User: How does a small binder cover a site where exposed hydrophobic side chains lie among charged ones? The target is an antibiotic biosynthesis monooxygenase-like protein from Sphingomonadales.

Target sequence: MSYTVFATIPVKKEHMDAACNAVAAIVPATRGEEGCIAFEPRRAADGSSTIMIFEEWADRDAFDFHHAQDYTKDVFAKYENWLQSAPELVEVKALEG

Starting minibinder, 63 residues: RKVPEELRNHPAFQELLRELGREPADVEIDRMSEGFVLFELAGRVYIWLRDEEGKAHLFQAAL

Expert: It has to bury the nonpolar surface while giving nearby charges partners or water. Here the binder's strands lie against the target helix bearing Lys73, Phe76, Ala77 and Glu80. All structures and outcomes discussed are computed, with no experimental check.

User: What does Arg44Met do in the binder's third strand?

Expert: The mutant is inferior by the score, so the starting design stays. Arg44 forms a salt bridge with target Asp64, despite lying near target Arg60. Methionine cannot keep that bridge, which may explain why the mutant has no reliable placement.

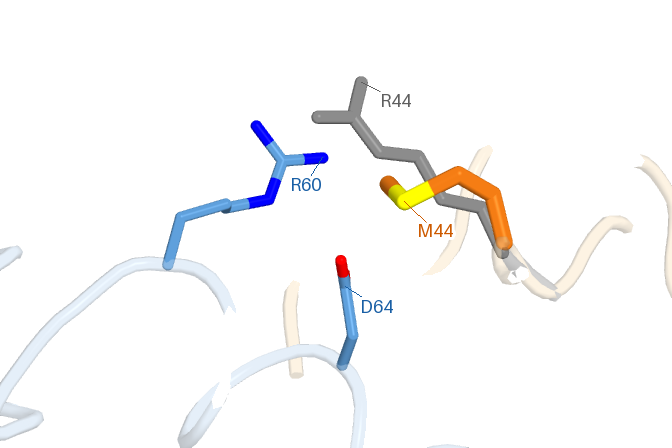
Arg44Met overlaid on the earlier pose, with the old side chain gray, the new one orange, and target Arg60 and Asp64 blue. Here and below, any dashes link polar atoms that lie close in one sampled model; some don't hold up in repeat predictions, and the text doesn't count them.

User: And Leu38Gln, in the second strand?

Expert: The predicted effect is positive, making this the running best. Leucine rests against target Lys73 and Phef76. Glutamine keeps the Phef76 contact and hydrogen-bonds to the backbone of target Lys73 and Ala77, a plausible source of the gain. Neighboring contacts also shift, with binder Val45 moving onto target Lys73 and Phef76.

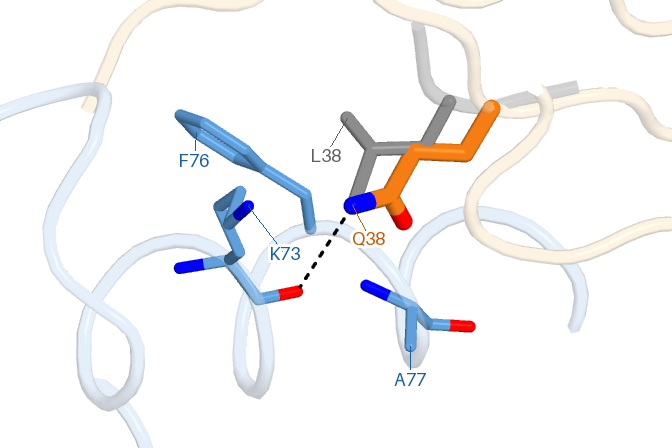
Leu38Gln with target Lys73, Phef76 and Ala77.

User: What about Arg31Tyr, in the first strand?

Expert: It is strongly disfavored by the calculation and is dropped. Arg31 touches target Ala77 and pairs with target Glu80. With tyrosine the binding arrangement becomes uncertain, perhaps because that salt bridge is lost.

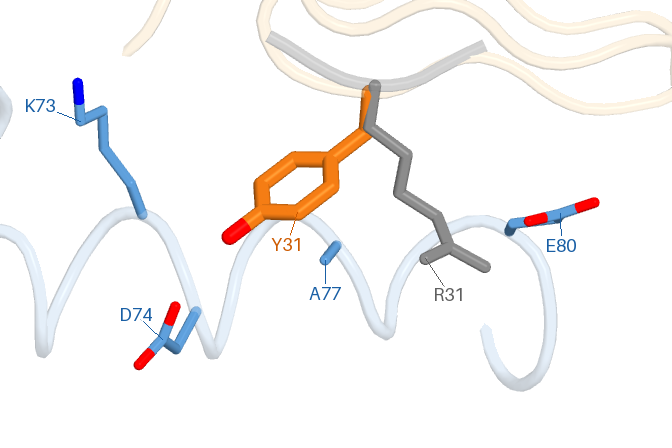
Arg31Tyr overlaid on the earlier pose, with target Lys73, Asp74, Ala77 and Glu80.

User: How does Leu49Tyr fare, in the third strand?

Expert: The predicted effect is neutral, so leucine stays. Both side chains lie against target Leu83, and the ring finds no additional partner.

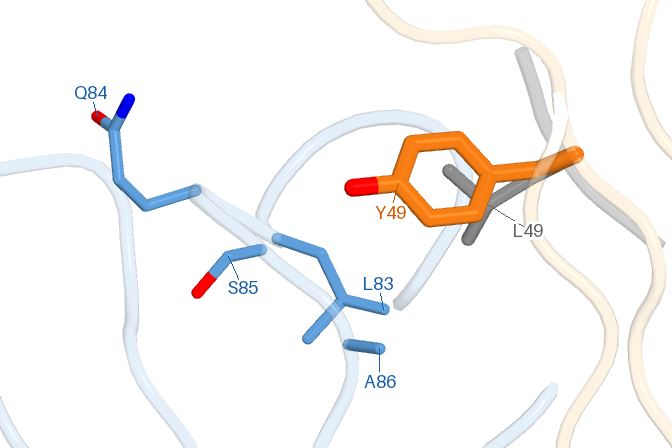
Leu49Tyr with target Leu83, Gln84, Ser85 and Ala86.

User: And Phe36His, in the second strand?

Expert: This mutant is expected to be a weaker binder and is set aside. Phenylalanine spans target Ala77, Tyr79 and Glu80, whereas histidine reaches only Glu80. The smaller, more polar ring probably covers the helix less well.

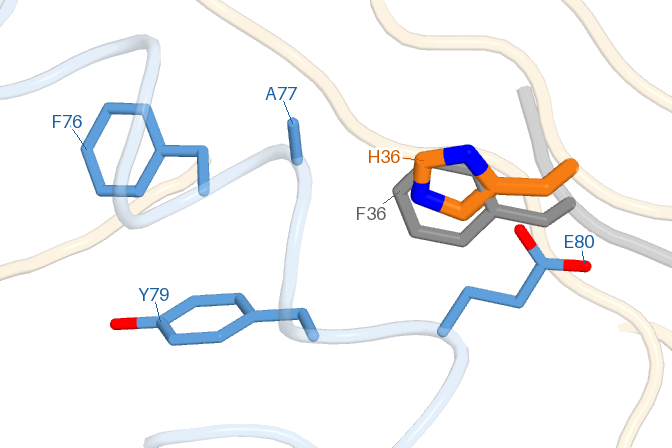
Phe36His with target Phe76, Ala77, Tyr79 and Glu80.

User: What happens with Leu49Lys?

Expert: It is superior by the score and joins Leu38Gln in the running best. The side chain leaves target Leu83 for target Glu80. A positive charge near that acid may help, although no salt bridge is modelled.

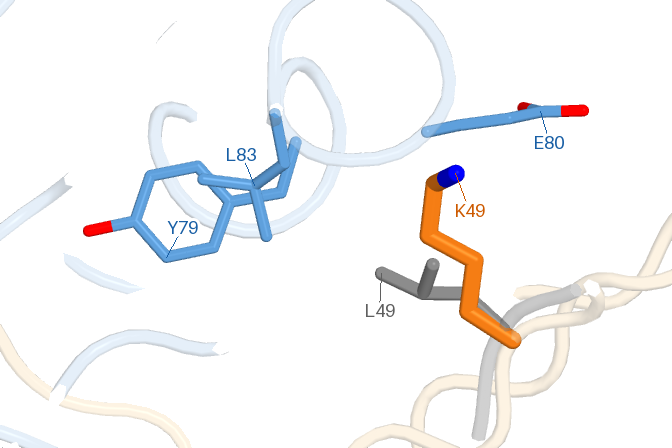
Leu49Lys with target Tyr79, Glu80 and Leu83.

User: What does Phe36Asn do?

Expert: The predicted effect is strongly negative, so phenylalanine stays. Asparagine keeps contact with target Glu80 but loses Ala77, and binder Gln38 loses its hydrogen bond to target Lys73. A short amide seems a poor substitute for a broad ring.

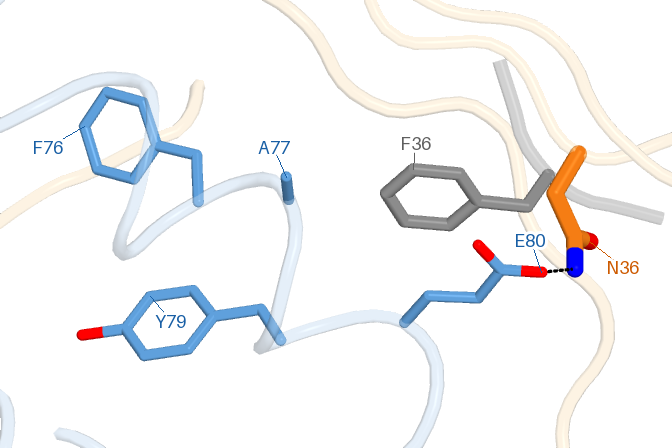
Phe36Asn with target Phe76, Ala77, Tyr79 and Glu80.

User: And Ala61Ile, in the binder's tail?

Expert: It is far inferior by the score and is discarded. Alanine touches target Phef76, and isoleucine adds target Tyr79 and Pro87. However, binder Gln38 loses its hydrogen bonds to the target backbone, suggesting that the extra bulk shifts the sheet.

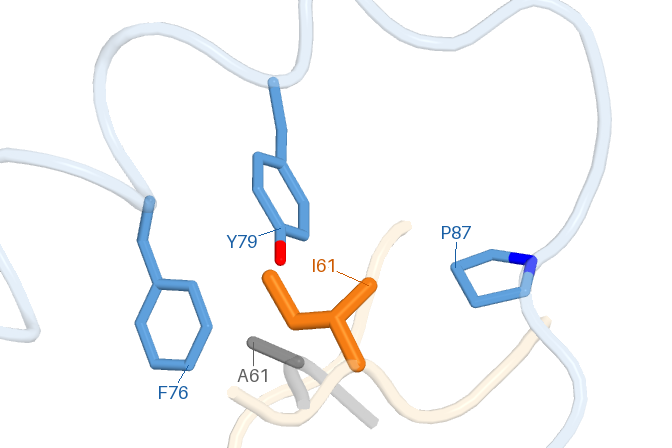
Ala61Ile with target Phe76, Tyr79 and Pro87.

User: What about Val45Glu, in the third strand?

Expert: It is about level by the score, so valine stays. Glutamate keeps valine's contacts with target Lys73 and Phef76, and both it and binder Asp30 gain salt bridges to Lys73. The cost of taking charges out of water may offset the attraction.

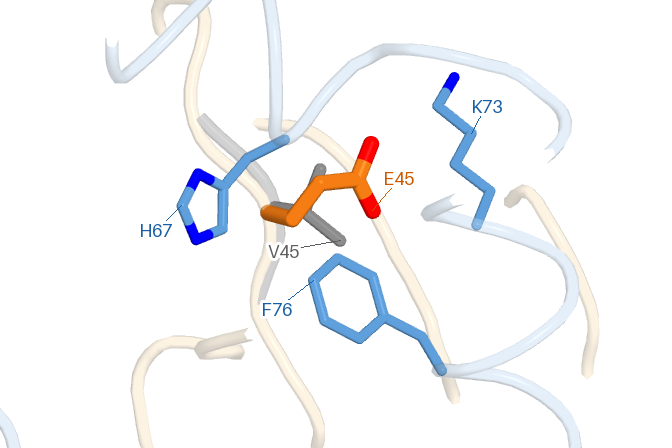
Val45Glu with target His67, Lys73 and Phe76.

User: And Gly43Ser, in a binder loop?

Expert: The calculation shows no real preference, and glycine remains. Either residue only grazes target Asp64, so the interface hardly changes.

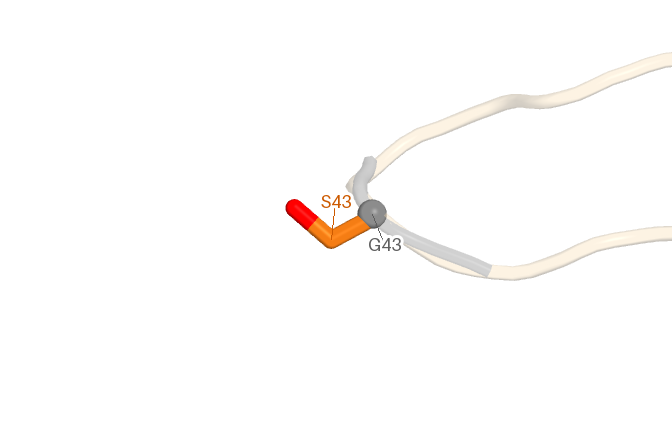
Gly43Ser, with no target residue near enough to draw.

User: How does Ala61Leu fare?

Expert: It is expected to be a much weaker binder and is not kept. Alanine fits against target Phef76, whereas the leucine mutant cannot be placed reliably. Together with isoleucine, this suggests that space here is tight.

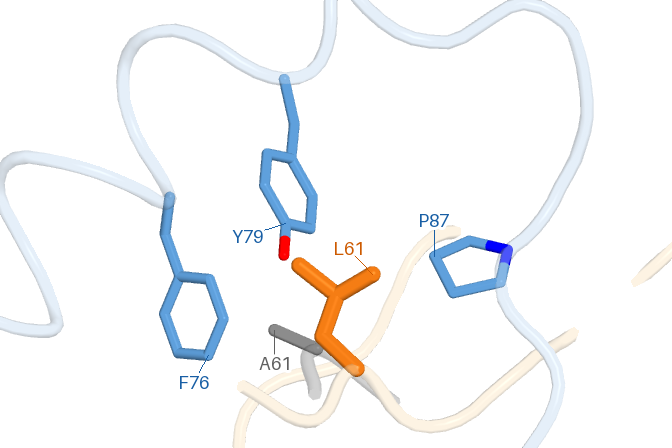
Ala61Leu with target Phe76, Tyr79 and Pro87.

User: What does Ile47Pro do, in the third strand?

Expert: The calculation strongly disfavors it, so isoleucine stays. Ile47 leans on target Tyr79, and with proline no dependable complex emerges. Proline lacks a backbone amide hydrogen and probably disrupts the strand.

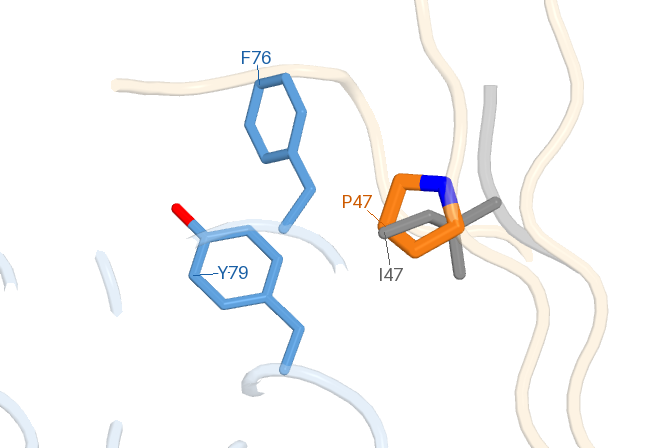
Ile47Pro with target Phe76 and Tyr79.

User: And Phe36Tyr?

Expert: The predicted effect is negative, leaving the running best unchanged. Tyrosine retains target Glu80 and hydrogen-bonds to the backbone of target Phef76, but gives up the Ala77 contact. The new bond apparently fails to repay the altered packing.

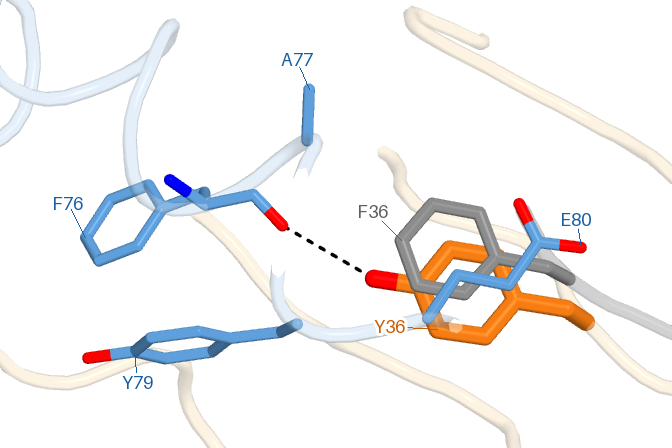
Phe36Tyr with target Phe76, Ala77, Tyr79 and Glu80.

User: What does Arg31Tyr do on the present running best?

Expert: It is favored by the calculation and carried forward. Here Arg31 touches only target Ala77, while tyrosine adds packing and a hydrogen bond with target Glu80. Binder Phe36 also regains target Tyr79.

Only Leu49Lys distinguishes this mutant from the earlier, strongly disfavored Arg31Tyr mutant. With binder Lys49 beside Glu80, Arg31 has no salt bridge to lose, which may explain the reversal.

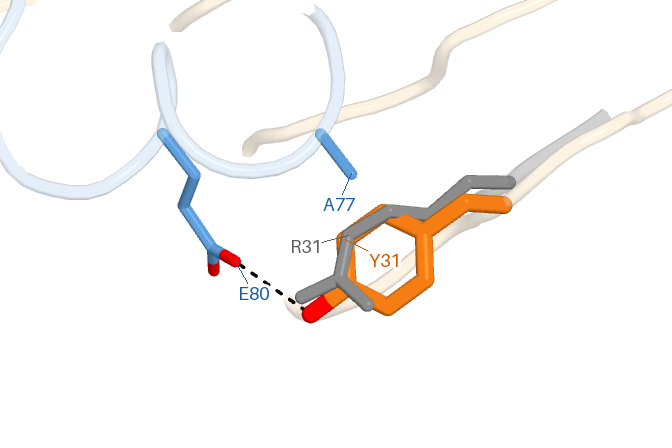
Arg31Tyr with target Ala77 and Glu80.

User: What about Lys49Gly?

Expert: This mutant is far inferior by the score, so lysine stays. Lys49 lies against target Glu80, though near the like charge of target Lys12. Glycine leaves the binder's position uncertain, possibly because it both removes that contact and loosens the strand.

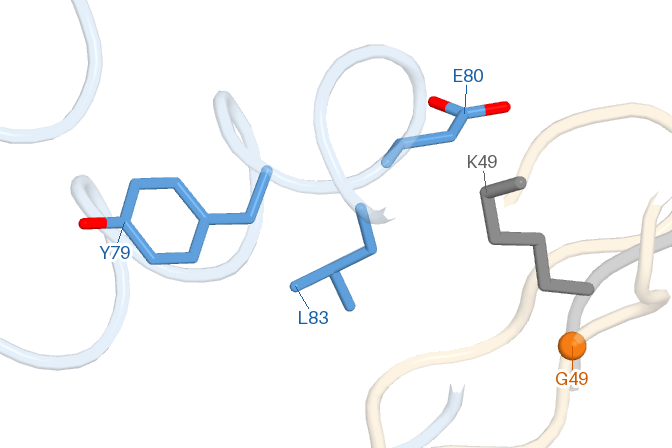
Lys49Gly with target Tyr79, Glu80 and Leu83.

User: And Phe36Leu?

Expert: It is expected to bind much more weakly and is dropped. Phenylalanine covers target Ala77, Tyr79 and Glu80, while leucine yields no trustworthy arrangement. Hydrophobicity alone seems insufficient: a flat ring probably matters, since histidine and tyrosine cost less than leucine and asparagine.

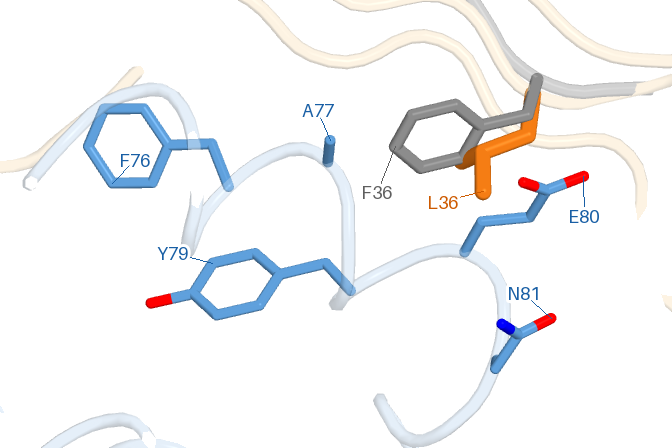
Phe36Leu overlaid on the earlier pose, with target Phe76, Ala77, Tyr79, Glu80 and Asn81.

User: Which design is best overall?

Expert: The one carrying Leu38Gln, Leu49Lys and Arg31Tyr. It is far superior to the start by the score, and its interface is predicted with confidence.

Final sequence: RKVPEELRNHPAFQELLRELGREPADVEIDYMSEGFVQFELAGRVYIWKRDEEGKAHLFQAAL

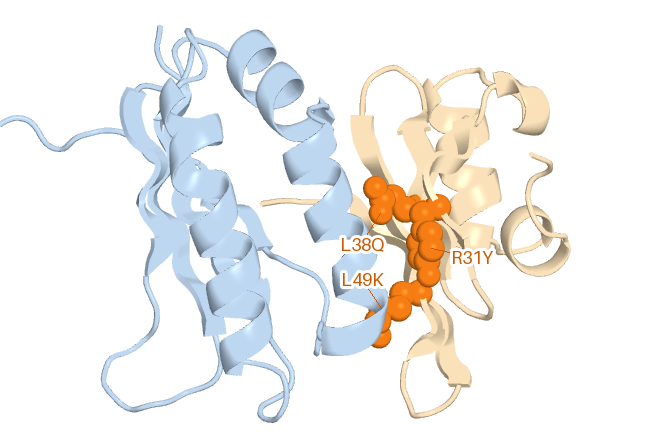
The final complex, with the target pale blue, the binder pale orange and the side chains that differ from the start as orange spheres.

User: What does this target want from a binder?

Expert: The predictions favor a sheet that combines packing and hydrogen bonds along the target helix from Lys73 to Glu80. On the binder, that means a nonpolar aromatic ring at 36, glutamine at 38 to reach the helix backbone, and lysine at 49 beside target Glu80. Tyrosine at 31 is favored once that lysine is present. Arginine is preferred to methionine at 44, facing target Asp64, and small alanine suits 61, against target Phef76.

Other modelled contacts are untested by mutation. Binder Leu63 nestles among target Val23, Ile26, Thr72, Val75 and Phe76, and binder Phe59 covers target Leu83, Ala86 and Pro87. Binder Glu40 and Glu52 pair with target Lys73 and Lys12, respectively.

The predictions argue against bulk at binder position 61, proline at 47, glycine at 49 and every replacement tried for Phe36. They also caution that an added salt bridge or hydrogen bond need not improve a design.